# Minibinder mutations against an HPt domain-containing protein from Opitutae

Target sequence: MSSLDIEHVETVVESQVKELLDQPGGEATLYHRLHGIFISEGPDLIGELRRLLPEGERSEIHDMFHNIKGSSAAMGAKRINELAAYAVQVCREDGDLEQLTELPDRIEAEYSQYDSETQRFL

Starting binder: MTPAEKRRYRRKIIEHLGVVKKALREAKDPEIRKRFRFLIKVLEKTRAGLRAGDDDAVEFYFALFLLTVKAYAQAFPKNPYIREIHRVVFQ

All structures and binding effects described here came from computation, and none was measured.

## A71→E

Binder A71, in helix 3, rested against target R33. Glutamate here was predicted to weaken binding severely, and the starting design remained the parent sequence. The candidate had no reliable binding pose, leaving no contacts to interpret. The site may have been unable to accommodate a charged, strongly hydrated group, even with an arginine nearby.

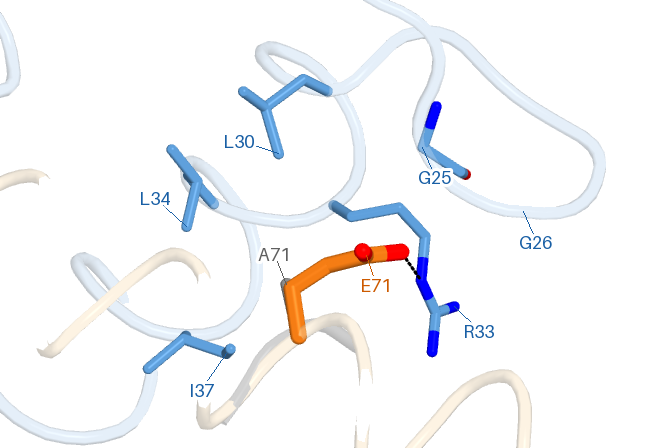
A71→E near target L30, R33, L34 and I37, with the old side chain gray, the new one orange and target residues blue. Each close-up shows one of several predicted models, with close polar atoms joined by dashes; the text counts only contacts that most of the models share.

## A63→F + A75→E

In the binder's helix 3, A63 lay against target G70, and A75 against target R33. Together, the mutations were predicted to strengthen binding greatly, and this candidate became the parent sequence.

F63 spread across target H66, N67, G70 and S71. E75 reached target G25, G26 and R33, forming a hydrogen bond with the G26 backbone. Glycine leaves an open patch on a helix, which the phenyl ring probably covered better than a methyl group could, although the gain could not be divided between the mutations.

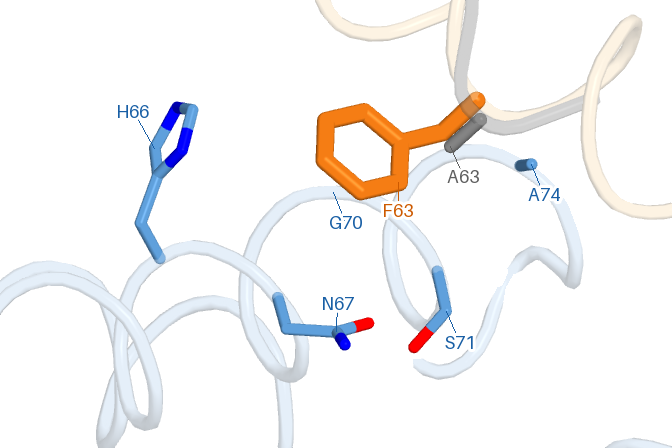
A63→F with target H66, N67, G70, S71 and A74.

## T68→V

Binder T68, also in helix 3, contacted target L30. Valine was predicted to stabilize the complex and was carried forward. It touched both L30 and L34 of the target, while binder K70 added packing against target E41. Valine has nearly the shape of threonine, with a methyl in place of the hydroxyl, so it likely suited the leucines by removing a polar group that was costly to bury.

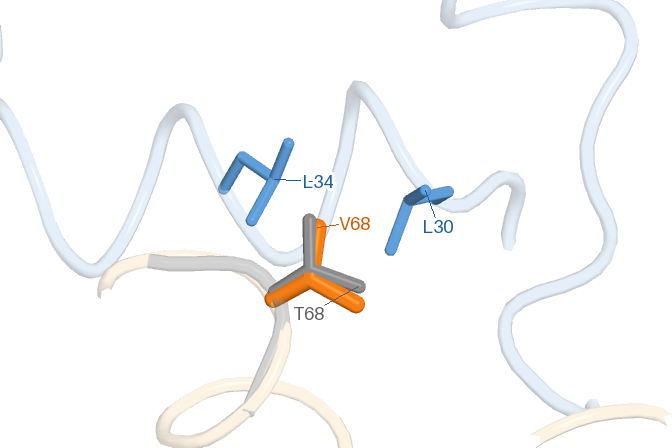
T68→V beside target L30 and L34.

## E5→K

From helix 1 of the binder, E5 formed a salt bridge with target R92. Reversing its charge was predicted to destabilize the complex sharply, so glutamate stayed. K5 placed a positive charge close to R92, and packing was lost between binder L64 and target L20 and between binder K70 and target E41. Turning attraction into repulsion was the likely cause.

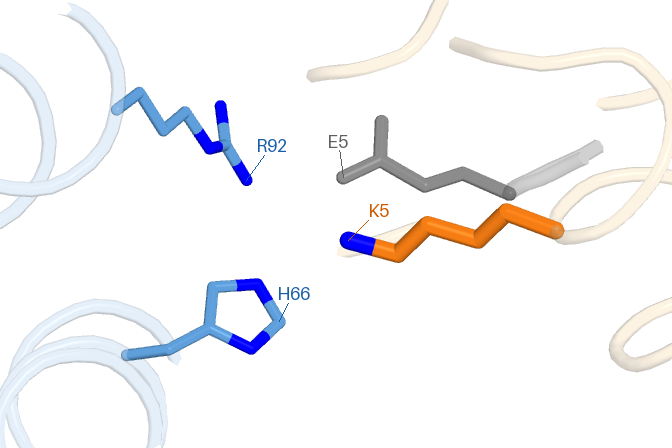
E5→K near target H66 and R92.

## R35→H

Binder R35, in helix 2, only brushed the target loop at P24, G25 and G26. The candidate with histidine was predicted to bind far more weakly and was set aside. H35 made no persistent contact with the target. Losing such a light touch did not explain so large an effect, though arginine's reach or positive charge may have mattered near the acidic target residue E27.

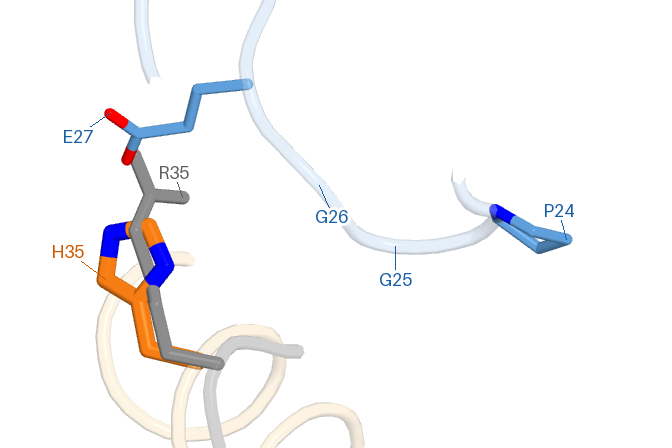
R35→H beside target P24, G25, G26 and E27.

## L67→A

In helix 3, binder L67 sat against target S71 and M75. Trimming it to alanine was predicted to weaken binding, and the parent sequence kept leucine.

A67 only grazed target L34 and I37. Although binder A71 gained contact with L34, binder F38, L64 and V68 lost their packing against target L30, L20 and L34, respectively. The leucine probably filled a nonpolar space between target helices and helped seat its neighbors.

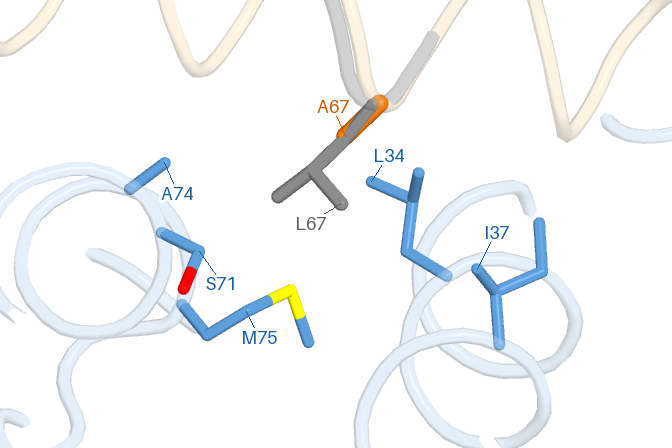
L67→A among target L34, I37, S71, A74 and M75.

## E75→D

Binder E75 lay against target R33 and accepted a hydrogen bond from the backbone of target G26. Aspartate was predicted to destabilize the complex and was not retained. D75 still touched R33 and formed a salt bridge with it, but no longer reached G26. Since the charge was unchanged, the shorter side chain or aspartate's poorer fit in a helix was the likelier cause.

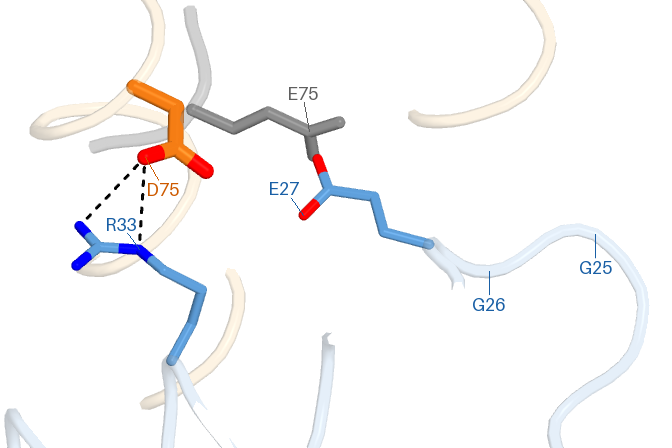
E75→D with target G25, G26, E27 and R33.

## L64→A + A71→Y

Within binder helix 3, L64 contacted target L20 and A71 contacted target R33. The pair of mutations was predicted to leave binding about the same, and the parent sequence stood.

A64 made only a faint contact with target A74, while Y71 lay against target L30 and R33 and formed a hydrogen bond with the target's G25 backbone. Nearby contacts rearranged: binder F60 and Y61 engaged target E19, for example, and binder L67 left target S71. Tyrosine may have compensated for the lost leucine, but neither mutation was tested alone.

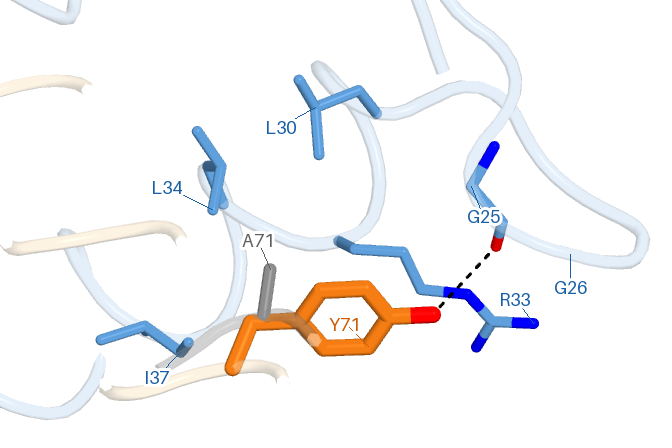
A71→Y with target G25, G26, L30, R33, L34 and I37.

## L67→P + E75→K

Binder L67 packed against target S71 and M75, and binder E75 met target R33 and the G26 backbone. A large loss of binding strength was predicted for this combination, which was dropped.

The binder shifted on the target, leaving P67 skimming target L34 and K75 against target P24. Binder K41 gained a salt bridge to target E19, but those from binder E5 to target R92 and binder E59 to target K69 disappeared. Proline may have distorted helix 3, and lysine may have been repelled by target R33; their contributions could not be separated.

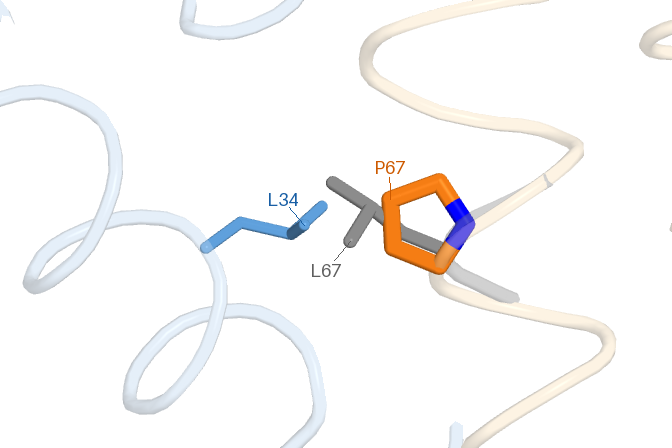
L67→P near target L34, with the old binder laid onto the new pose.

## R35→Y + F38→M

In binder helix 2, R35 lightly touched target P24 through G26, while F38 rested on target Q23 and L30. These mutations were predicted to destabilize the complex greatly, and neither was kept.

Y35 formed a hydrogen bond with target E27, M38 retained the phenylalanine's partners, and binder E75 gained a salt bridge to target R33. These contacts did not account for the result. Losing either the arginine's charge or the phenylalanine's broad, rigid surface could have contributed.

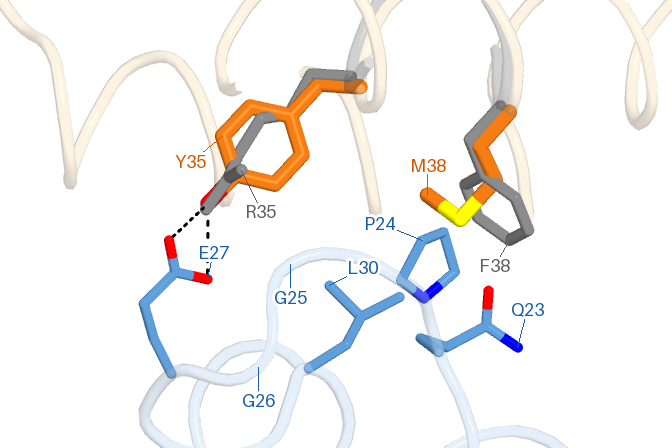
R35→Y + F38→M with target Q23, P24, G25, G26, E27 and L30.

## A71→Q

Binder A71 presented its methyl group to target R33. With glutamine there, binding was predicted to weaken drastically, so alanine remained.

Q71 contacted target R33, L34 and I37, while binder E75 lost its packing against R33. Size alone seemed an unlikely explanation, since tyrosine had been tolerated alongside L64→A. More plausibly, glutamine pressed a polar amide against nonpolar residues, a mismatch that could also have affected glutamate.

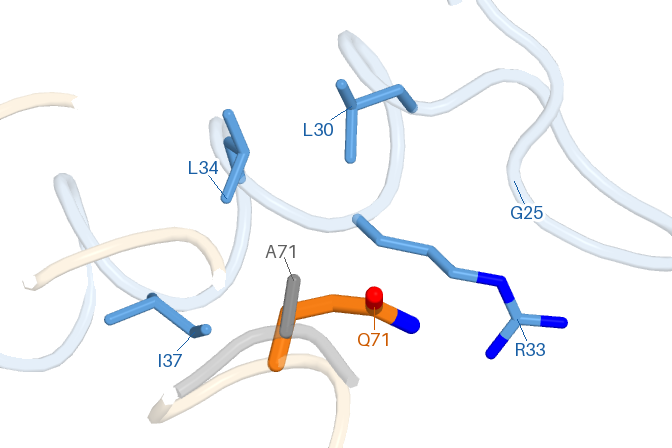
A71→Q among target G25, L30, R33, L34 and I37.

## F63→G

The ring of binder F63 covered target H66, N67, G70 and S71. Removing the side chain was predicted to weaken binding very substantially, and the parent sequence was unchanged. G63 scarcely reached target G70 and A74. This supported the ring as a major packing element, although glycine's flexibility may also have loosened helix 3.

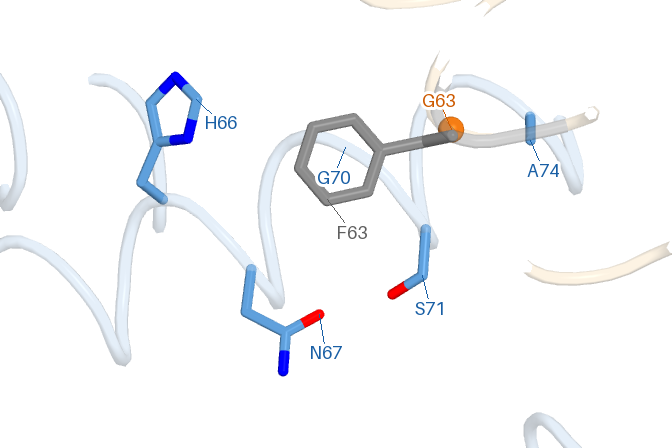
F63→G opposite target H66, N67, G70, S71 and A74.

## E75→Q

Binder E75 spanned target R33 and the backbone of target G26. Its neutral counterpart, glutamine, was predicted to make little difference to the stability of the complex, and glutamate was kept. Q75 stayed against R33 without the G26 hydrogen bond. Neither that bond nor the negative charge therefore appeared essential. Taken with the aspartate result, this pointed to side-chain length or helix compatibility.

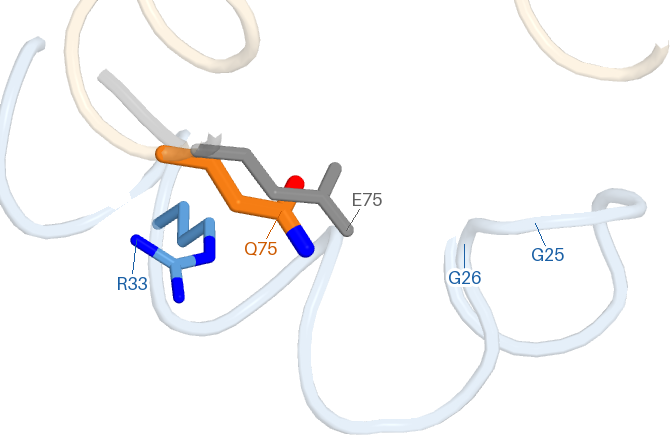
E75→Q near target G25, G26 and R33.

## R35→W

Binder R35 sat at the fringe of the target's P24–G26 loop. Tryptophan was predicted to weaken binding, though less than histidine had, and was discarded. W35 just grazed target G26, and binder E75 picked up a salt bridge with target R33. Again the contacts explained little, but every ring tried here had sacrificed a flexible, positively charged side chain.

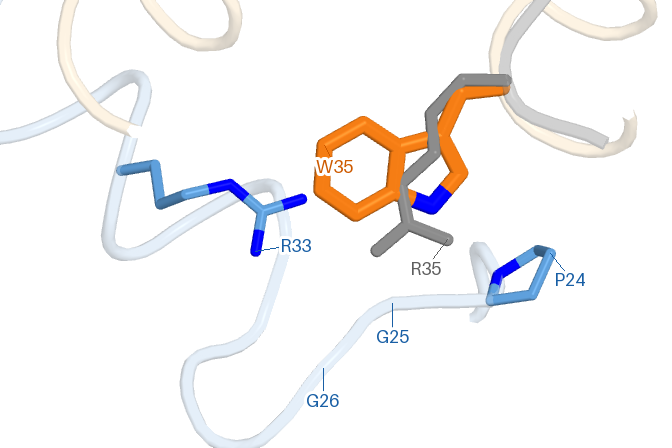
R35→W with target P24, G25, G26 and R33.

## K70→Q

In helix 3, binder K70 lay along target I37 and E41 and formed a salt bridge with the latter. The complex was predicted to be destabilized by glutamine, so lysine stayed. Q70 preserved the I37 contact but offered E41 only a hydrogen bond. Lysine probably fitted better because it combined a hydrocarbon stem for the isoleucine with a positive tip for the glutamate.

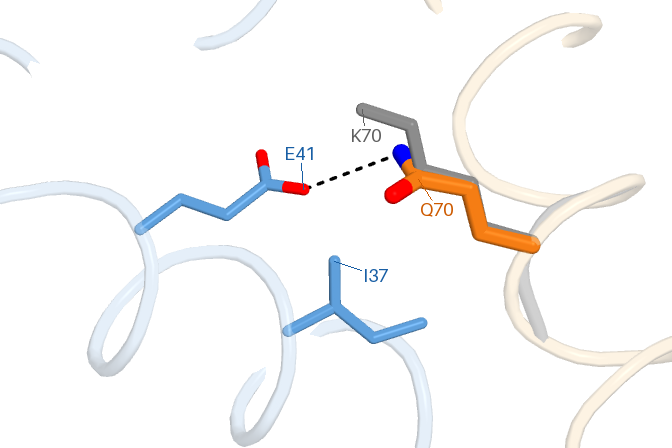
K70→Q beside target I37 and E41.

## F60→M

Binder F60, near the start of helix 3, contacted target Q16, A73 and A74. Methionine was predicted to strengthen binding, and the candidate became the parent sequence.

M60 kept Q16 and A73 but gave up A74. Elsewhere, binder K45 formed a salt bridge with target E19 and binder Q74 met target R33, while binder K70 lost its packing against target E41. The local contacts did not explain the gain, though a slimmer, flexible side chain may have let the surfaces settle together more comfortably.

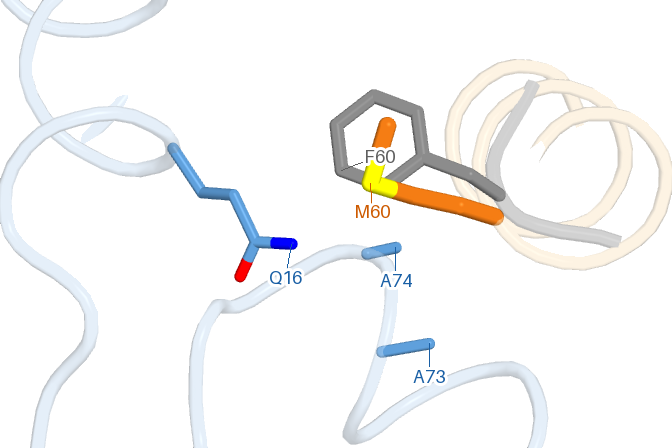
F60→M with target Q16, A73 and A74.

## The resulting binder

The best design carried F60→M + A63→F + T68→V + A75→E. It was predicted to bind far more strongly than the starting binder, with a confidently modelled interface.

Final sequence: MTPAEKRRYRRKIIEHLGVVKKALREAKDPEIRKRFRFLIKVLEKTRAGLRAGDDDAVEMYFFLFLLVVKAYAQEFPKNPYIREIHRVVFQ

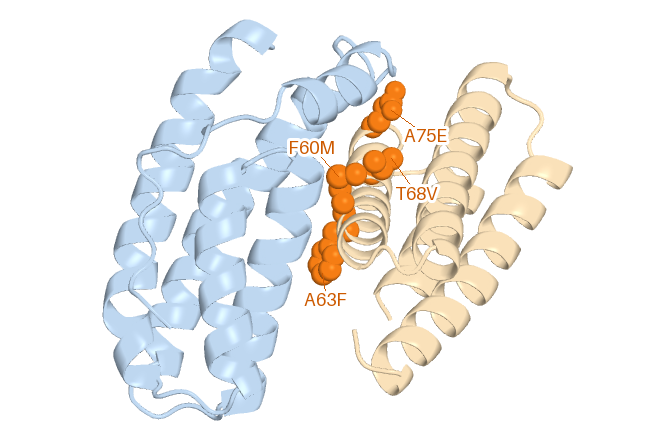
The whole final complex, with the target pale blue, the binder pale orange and side chains that differ from the start as orange spheres.

## What the predictions favored at this target

Binder helix 3 carried most of the interface. At its center, the predictions favored an aromatic ring at 63 over target G70, leucine at 67 against target S71 and M75, and valine at 68 against target L30 and L34. Methionine was preferred to phenylalanine at binder position 60. Alanine suited position 71, and tyrosine was tolerated there in combination with L64→A.

Around this core, the predictions favored complementary charges, with binder E5 facing target R92 and binder K70 facing target E41. Binder position 75 accepted glutamate or glutamine beside target R33. Arginine remained the best residue tried at binder position 35, for reasons its contacts left unclear. Binder F38, E59 and L64 also contacted the target but were never tested individually.

The binder changes to avoid, by these predictions, were shrinking 63 or 67, placing glutamate or glutamine at 71, shortening 75 to aspartate, reversing the charge at 5, neutralizing 70 and putting a ring at 35. Proline at 67 and lysine at 75 were disfavored as a pair. A new hydrogen bond or salt bridge did not by itself signal stronger predicted binding.